The target was a DUF4279 domain-containing protein from Burkholderiaceae.

Target sequence: MVTTHQLAHASFTIYQDVERPEFWTNYFGVEPDMQSVRGQFRTTPSGRTSKYPARIGVWSVDSKGHVQSNLLAPHLRYLVERLALPRSDLPELLKRTGAQMRFFCYWDNESGDRVPDVPDDIRTMMEAMGGTVEIDEYR

Starting minibinder sequence: MSKEEKLEYKKRRAVTELGNDLDVFLKIMGYDPKDSPSKIISKMNEKELREVLERYRDENPKEEEKEETEELLK

Backbone model:
């Protein structure tokens, strides 16, 4: 098991309850790292069923474990490449499903002198499709 | 290390080591998708954090996080 503490990592997340997660898996051609359906229990790989139903539908893919960097750009470029972004029909899909689509960025700034390095082209691309780039900065 | 310092250390480790998985799990639990995991976790007392981590341990499928989650529960 690789347990490297990283000062940055990112994920691509879609929250919506109109399509099942399999829709996004087929659309992107990528298996999610986490998925859920509102109102359904989740089954773990060990075969156990969660005690509580999910409160929201999720489809999520992580950069963590695939990218070794304390900067955001390598994590975000990995996700862009893996998901083949931008996609011209994605804005329509987000509108139809009412989905919240985002890059979620973890940014450790305990030192106080680190500035998040979100590439301008990636931020512009996400906003153009109706998504966001969100940074959770820990100080 | 004081009790308060130990709690803040665990919160920091939970966010830093579990990251997006914890973020998504909190939303599956029903926390507001607009709130960051740092904001959500920061408001918890020790009992609330333990409950979240116990549920995460029991329901999260990722084996590579199992050891860290157990360590946080000590």
């Amino acid at each position: 098991m690789v347990t490297t503490h990283q000062l940055a990592h990112a994920s691509f997340t879609i929250y919506q309850d109109v399509e099942r997660p399999e829709f996004w898996t087929n659309y992107f051609g990528v298996e999610p790292d986490m998925q859920s359906v509102r109102g359904q229990f989740r089954t773990t790989p060990s075969g156990r069923t969660s005690k509580y139903p999910a409160r929201i539908g999720v489809w999520s893919v992580d950069s963590k474990g695939h990218v070794q960097s304390n900067l955001l750009a390598p994590h975000l470029r990995y996700l862009v490449e893996r998901l083949a972004l931008p996609r011209s029909d994605l804005p329509e899909l987000l509108k139809r499903t009412g989905a919240q689509m985002r890059f979620f960025c973890y940014w450790d700034n305990e030192s106080g002198d680190r500035v998040p390095d979100v590439p301008d082209d990636i931020r512009t691309m996400m906003e153009a499709m109706g998504g966001t780039v969100e940074i959770d900065e820990y100080r | 290390m004081s009790k308060e310092e130990k709690l803040e250390y665990k919160k920091r480790r939970a966010v830093t080591e579990l990251g997006n998985d914890l973020d998504v799990f909190l939303k599956i639990m029903g926390y507001d998708p607009k709130d960051s995991p740092s904001k959500i976790i920061s408001k918890m007392n020790e009992k609330e954090l333990r409950e979240v981590l116990e549920r995460y341990r029991d329901e999260n499928p990722k084996e590579e996080e199992k050891e860290e989650t157990e360590e946080l529960l000590k």

All structures and outcomes described here were computed rather than measured, so they are plausible predictions that remain untested.

## Trial 1: Asp58Glu/Lys62Arg

The binder mutations Asp58Glu/Lys62Arg left predicted affinity about where it was. Asp58, in helix 3, had only grazed the target's Thr44, whereas the longer glutamate formed a salt bridge with target Lys51. In the following loop, Arg62 kept the lysine's pairing with target Asp62. Elsewhere, binder Arg12 lost its salt bridge to target Glu110, which may have offset the gain. The starting sequence remained the working design.

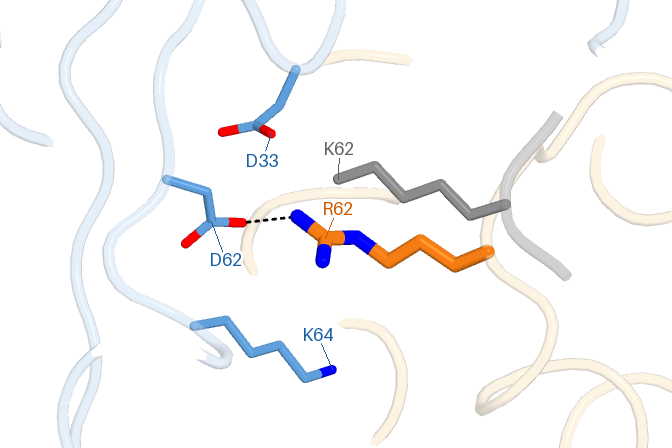
Lys62Arg with target Asp33, Asp62 and Lys64, showing the old side chain in gray, the new one in orange and the target's residues in blue. In every panel, a dashed line is a polar contact in that particular model; the text follows the consensus of the predictions, so the two can differ.

## Trial 2: Thr16Asn

With Thr16Asn, the binder ranked about the same. In helix 1, Thr16 had rested against the target's His5 and Tyr106. The asparagine gave up the histidine but stayed against the tyrosine, adding side-chain and backbone hydrogen bonds to it. This looked like an even exchange of packing for polar contacts, and it was not adopted.

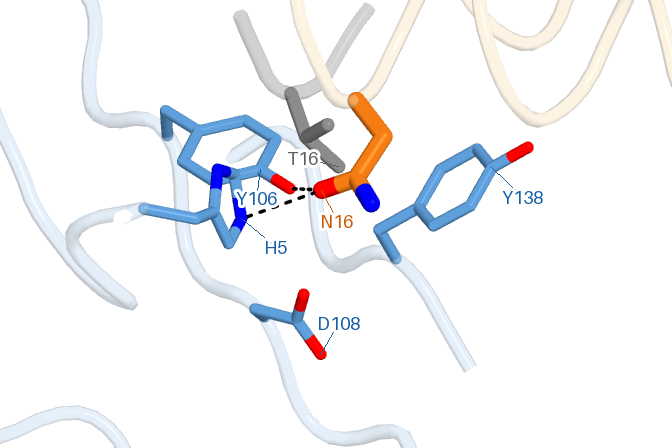
Thr16Asn among the target's His5, Tyr106, Asp108 and Tyr138.

## Trial 3: Pro33Met

Pro33Met made no appreciable difference to predicted binding. Pro33, in the loop after helix 1, hydrogen-bonded through its backbone to target Arg102. Methionine preserved that bond and laid its flexible side chain across the target's Tyr15, Ile56 and Gln100. The contacts did not explain why the extra packing brought nothing, and the working design stayed unchanged.

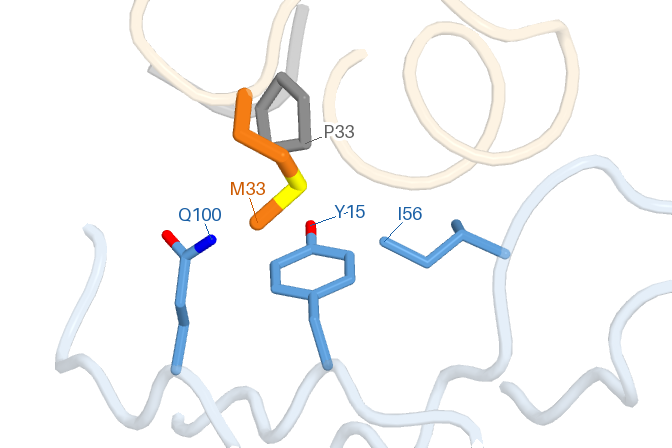
Pro33Met beside target Tyr15, Ile56 and Gln100.

## Trial 4: Asp23Asn

Asp23Asn was predicted to improve binding. The aspartate in helix 1 had formed a salt bridge with target Arg102 while lying against target Phe104, and the asparagine kept only the packing. A neutral amide is cheaper to shield from water than a carboxylate, so it may have been the better neighbor for the aromatic ring. Binder Lys27 also no longer sat close to the like charge of target Arg102. The mutation entered the working design.

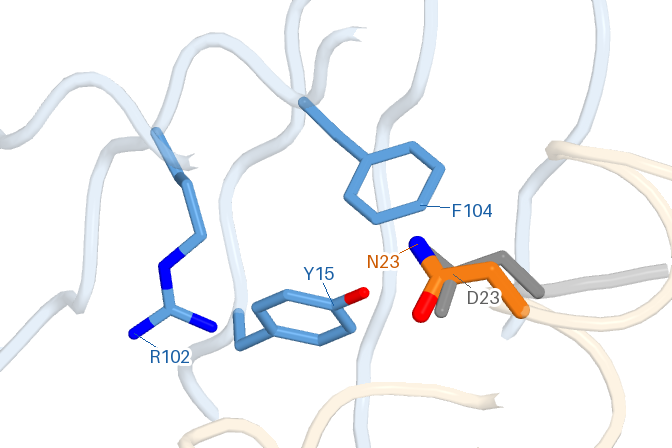
Asp23Asn with the target's Tyr15, Arg102 and Phe104.

## Trial 5: Ile28Lys/Pro33Ile/Lys62Ala

Predicted affinity decreased sharply with Ile28Lys/Pro33Ile/Lys62Ala, and the set was discarded. The binder could not be placed reliably, leaving only the old contacts as clues. Ile28, late in helix 1, had nestled among the target's Ser36, Arg42 and Ala54, with a main-chain hydrogen bond to target Arg55. A lysine there would bring positive charge next to an arginine, while Ala62 would forfeit the salt bridge to target Asp62. Either could have hurt, but neither was separated from the loop change at binder position 33.

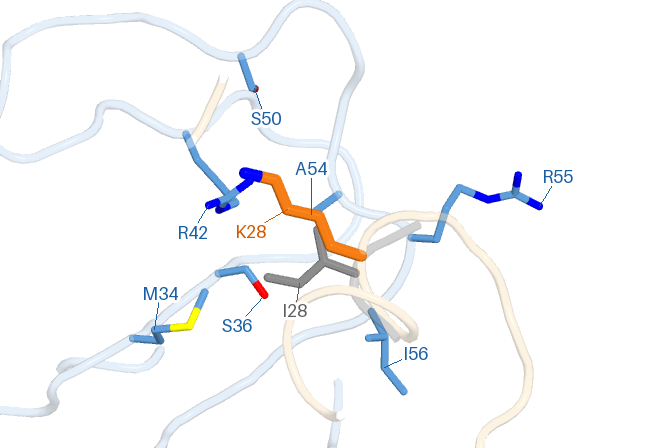
Ile28Lys, superimposed on the earlier design's pose, with target residues including Ser36, Arg42, Ala54 and Arg55.

## Trial 6: Arg12Asn/Asp21Val/Arg55Lys

The Arg12Asn/Asp21Val/Arg55Lys variant ranked far lower and had no trustworthy binding mode. In the working design, Arg12 leaned on target Tyr138, Arg55 leaned on target Tyr52, and Asp21 sat near the similarly charged target Asp62. Losing long arginine side chains from those rings may have outweighed any relief of repulsion, although the mutations could not be judged individually. None was kept.

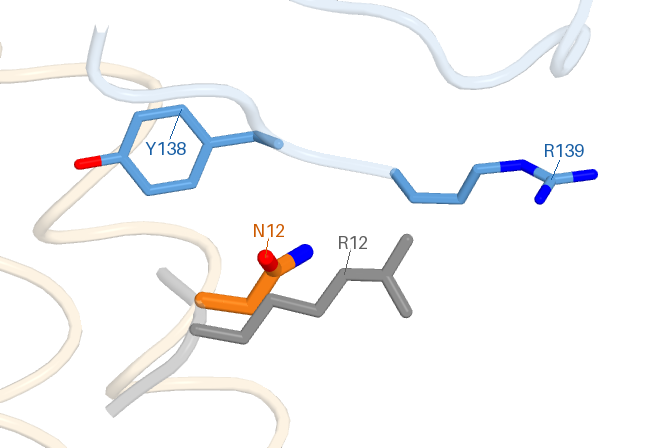
Arg12Asn next to target Tyr138 and Arg139.

## Trial 7: Asn20Pro/Pro33Ile

Asn20Pro/Pro33Ile increased predicted affinity. Asn20, in helix 1, had hydrogen-bonded to the target's Ser11 and Asp62. Proline instead packed against both and against target His9, leaving target Phe104 behind. Proline usually strains a helix, but its compact ring may have fitted this surface well enough to compensate. Ile33 retained the backbone bond to target Arg102 and the contact with target Tyr15, and also reached target Gln100. Both mutations were carried forward, with their separate contributions unresolved.

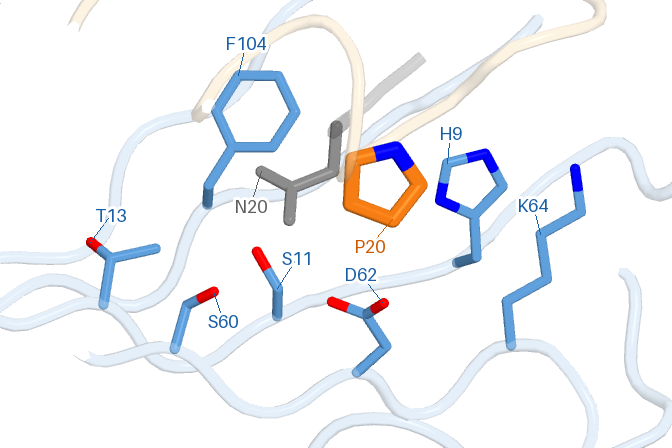
Asn20Pro facing target residues including His9, Ser11, Asp62 and Phe104.

## Trial 8: Glu17Thr/Val24Arg

Glu17Thr/Val24Arg, both in helix 1, was predicted to impair binding severely. Glu17 had hydrogen-bonded to target His5 and, through its backbone, to target Lys64, while threonine merely brushed the lysine. Val24 had sat on the target's hydrophobic Met34 and Val58. Arginine left Val58 and found a hydrogen bond to target Ser60 and a salt bridge to target Asp62, but binder residues 20, 21 and 25 lost packing. A bulky charge probably suited this patch poorly, though Thr17 may have shared the blame. The pair was rejected.

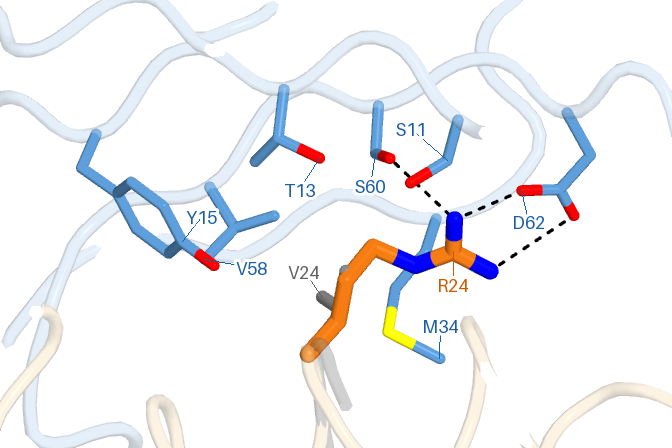
Val24Arg with nearby target residues, including Met34, Val58, Ser60 and Asp62.

## Trial 9: Ser38Asn

The ranking was essentially unchanged by Ser38Asn. In helix 2, Ser38 had held target Asp136 through both backbone and side chain. Asparagine kept the backbone hydrogen bond and swapped the other for packing against target Tyr138, apparently at no net gain. The working design retained serine.

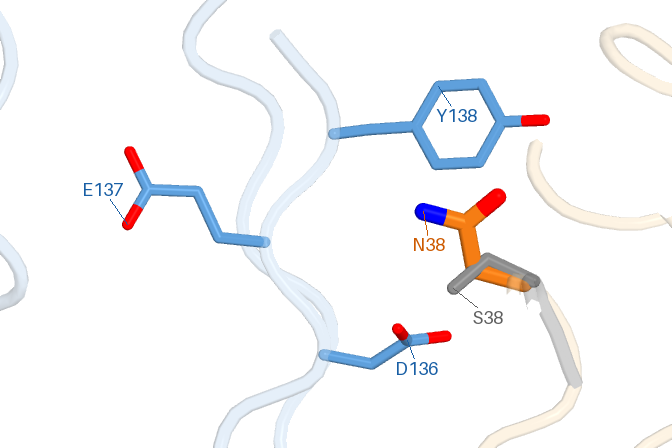
Ser38Asn alongside target Asp136, Glu137 and Tyr138.

## Trial 10: Ile28Glu/Ser36Tyr

Predicted affinity was lower for Ile28Glu/Ser36Tyr. Glu28 formed a salt bridge with target Arg42, but binder Glu59 lost its own, so the arginine had simply changed partners. The isoleucine's main-chain bond to target Arg55 and its contact with target Ser36 also vanished. In the binder's loop, Tyr36 gave up the hydrogen bond to target Asp136 for one to target Glu134 and spread over more surface. Either exchange could have been costly, and both were dropped.

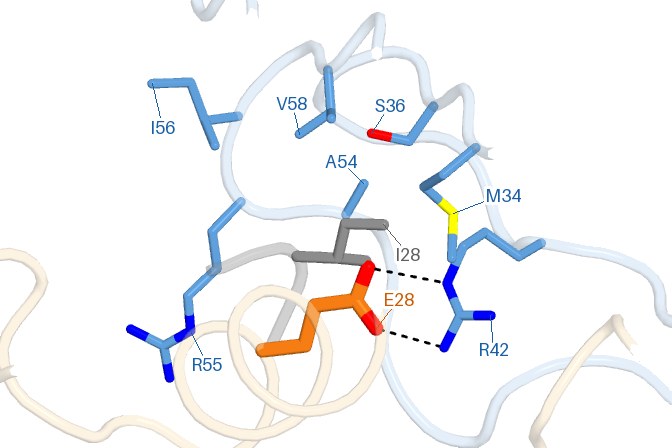
Ile28Glu amid target residues including Met34, Ser36, Arg42 and Arg55.

## Trial 11: Ile28Glu/Ser38Asp

Ile28Glu/Ser38Asp ranked much lower than the working design and was set aside. No dependable complex emerged to show the new contacts. Because Glu28 was shared with the previous, milder loss, suspicion fell on Asp38, which would put a carboxylate where serine had bonded to the target's acidic Asp136. That remained an inference, since Ser38Asp was not tested alone.

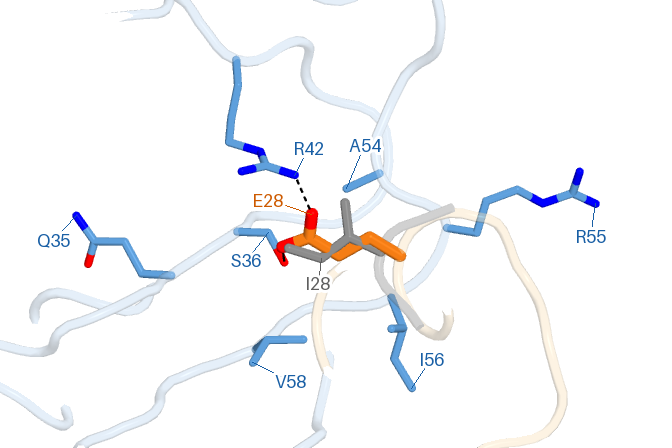
Ile28Glu with target residues including Gln35, Arg42, Ala54 and Val58.

## Trial 12: Asn60His

Predicted affinity was higher with Asn60His, which joined the working design. This position, in the loop after helix 3, hardly met the target in either form: asparagine skimmed target Pro45, and histidine skimmed target Met34. However, binder Pro61 now packed against that methionine, and binder Glu59 gained a hydrogen bond to the backbone of target Lys51. The benefit may therefore have come from a better-seated loop.

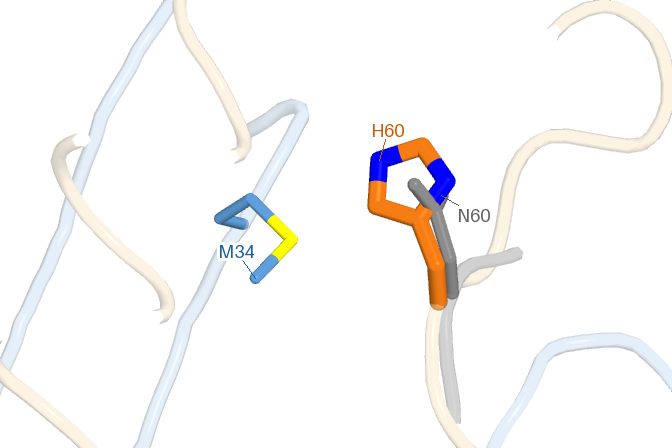
Asn60His near the target's Met34.

## Trial 13: Lys11Ile/Asp21Ser/Ile33Val

Together, Lys11Ile/Asp21Ser/Ile33Val decreased predicted affinity. Ile11 lost the lysine's marginal contact with target Tyr138. Ser21 removed the charge near target Asp62 but also most of the contact with target Met34, and the shorter Val33 no longer packed against target Gln100. Helix 1 also lost packing on the target's Tyr106 and Tyr138. Several small losses may have added up, and the mutations were not retained.

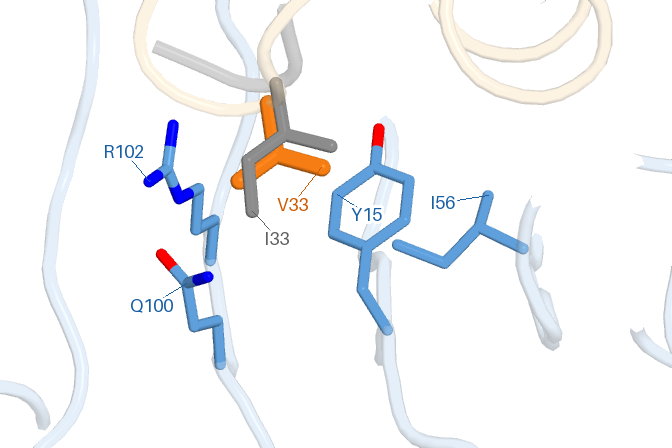
Ile33Val with target Tyr15, Ile56, Gln100 and Arg102.

## Trial 14: Gly19Asn

Gly19Asn ranked level with the working design. The helix 1 glycine had made only glancing contact with the target's His9 and Lys64. Asparagine added a backbone hydrogen bond to that lysine and packed against target Phe104. Meanwhile, binder Glu17, Phe25 and Ile28 each lost some packing, perhaps cancelling the benefit, and glycine stayed.

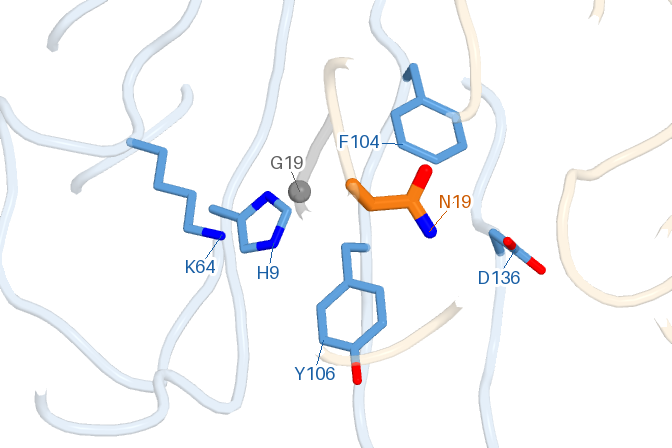
Gly19Asn among target His9, Lys64, Phe104, Tyr106 and Asp136.

## Trial 15: Pro37Ala

The Pro37Ala mutation was predicted to impair binding. At the start of helix 2, the proline ring had lain against target Phe104. Alanine lost that contact and made a backbone hydrogen bond to target Asp136, while binder Glu17 let go of target His5. Proline probably supplied both a nonpolar surface and a rigid start to the helix, and it was left in place.

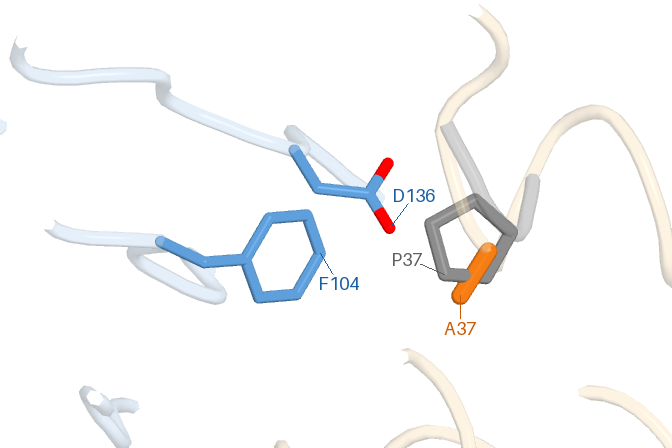
Pro37Ala beside target Phe104 and Asp136.

## Trial 16: Val15Leu

Predicted affinity held steady with Val15Leu. In helix 1, valine had touched target Tyr138, whereas the longer leucine also reached target Tyr106 and made a backbone hydrogen bond to target His9. Binder Glu8 and Arg12 gained polar contacts, but binder Thr16 lost its packing on target Tyr138. The richer contacts did not translate into a better rank, so the working design was unchanged.

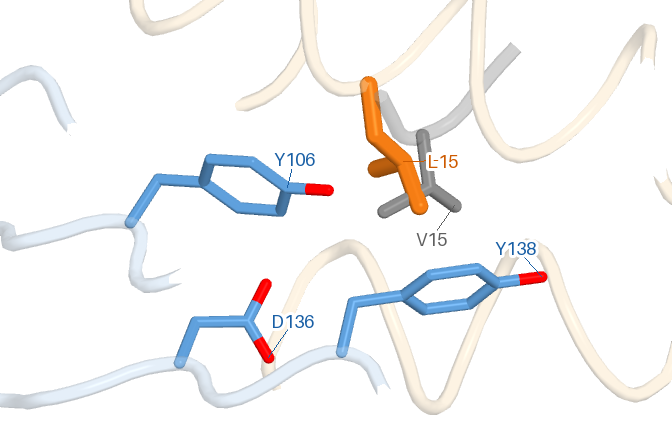
Val15Leu with the target's Tyr106, Asp136 and Tyr138.

## Trial 17: Val15Leu/Thr16Asn/Ser36Thr

Val15Leu/Thr16Asn/Ser36Thr ranked higher and became the working design. Leu15 again spanned the target's Tyr106 and Tyr138. Where Thr16 had only packed against those rings, Asn16 hydrogen-bonded to target Tyr106 and Asp108. Thr36 preserved the serine's hydrogen bond to target Asp136. As with leucine alone, binder Glu8 engaged target Tyr138 and binder Arg12 paired with target Asp108.

Val15Leu had been neutral by itself, as had Thr16Asn in the starting design. They may have complemented each other, with leucine covering the rings and asparagine supplying polar bonds, but a contribution from Thr36 could not be excluded.

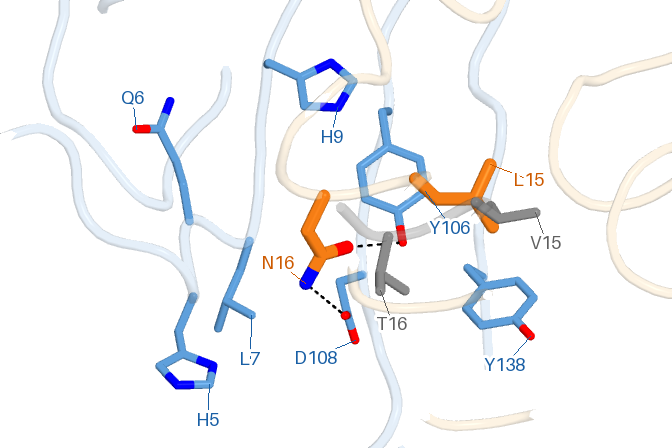
Val15Leu/Thr16Asn with target residues including His9, Tyr106, Asp108 and Tyr138.

## Trial 18: Arg12Thr

Arg12Thr caused a large decrease in predicted affinity. From helix 1, the arginine had formed salt bridges with the target's Asp108 and Glu110, lain against target Tyr138 and hydrogen-bonded to the backbone of target Arg139. The short, neutral threonine made no lasting contact, and binder Glu8 and Leu15 lost their hydrogen bonds to the target. Arginine's reach and charge appeared to anchor this end of the helix, and it was retained.

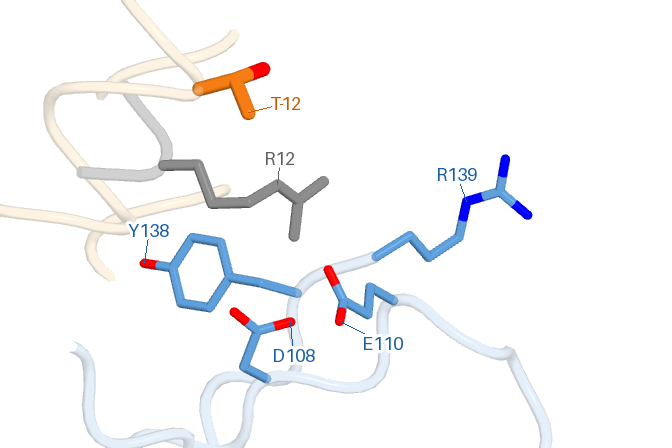
Arg12Thr with target Asp108, Glu110, Tyr138 and Arg139.

## The final design and what the target favored

The best design came from trial 17 and ranked far higher than the start, carrying Val15Leu/Thr16Asn/Asn20Pro/Asp23Asn/Pro33Ile/Ser36Thr/Asn60His.

Final sequence: MSKEEKLEYKKRRALNELGPDLNVFLKIMGYDIKDTPSKIISKMNEKELREVLERYRDEHPKEEEKEETEELLK

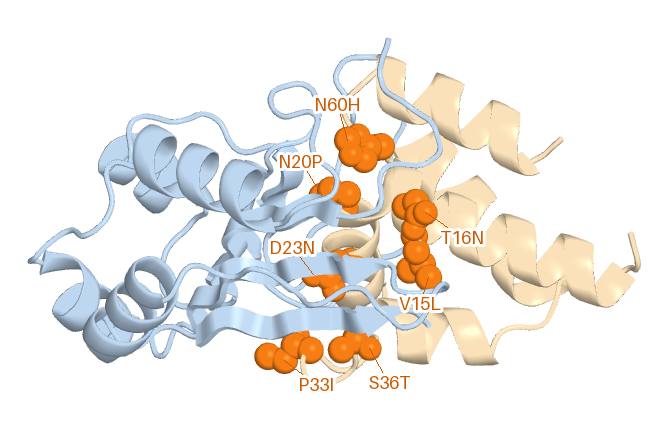
The whole final complex, with the target in pale blue, the binder in pale orange and the side chains that differ from the start as orange spheres.

The predictions favored an interface carried mainly by helix 1. They called for a long, positive side chain at binder position 12, facing the target's Asp108 and Glu110, and favored Leu15 with Asn16 over the neighboring tyrosines. Further along, the best binder placed a compact Pro20 against target His9, a neutral Asn23 against target Phe104, and nonpolar Val24 and Ile28 over the target's Met34, Val58 and Ala54.

Beyond that helix, the favored binder had Ile33 reaching target Tyr15 and Gln100, Pro37 on target Phe104, and small hydroxyl side chains at positions 36 and 38 for target Asp136. Its Glu59 paired with target Arg42, while His60 and Pro61 settled against target Met34. Single mutations supported the choices at binder positions 12, 23, 37 and 60, whereas the others rested mainly on combinations or modelled contacts.

The predictions argued against shortening binder Arg12 or trading Pro37 for alanine and, less certainly, against charges at binder positions 24, 28 and 38. An added salt bridge or hydrogen bond was often not enough to raise predicted affinity, particularly when existing packing was lost with it.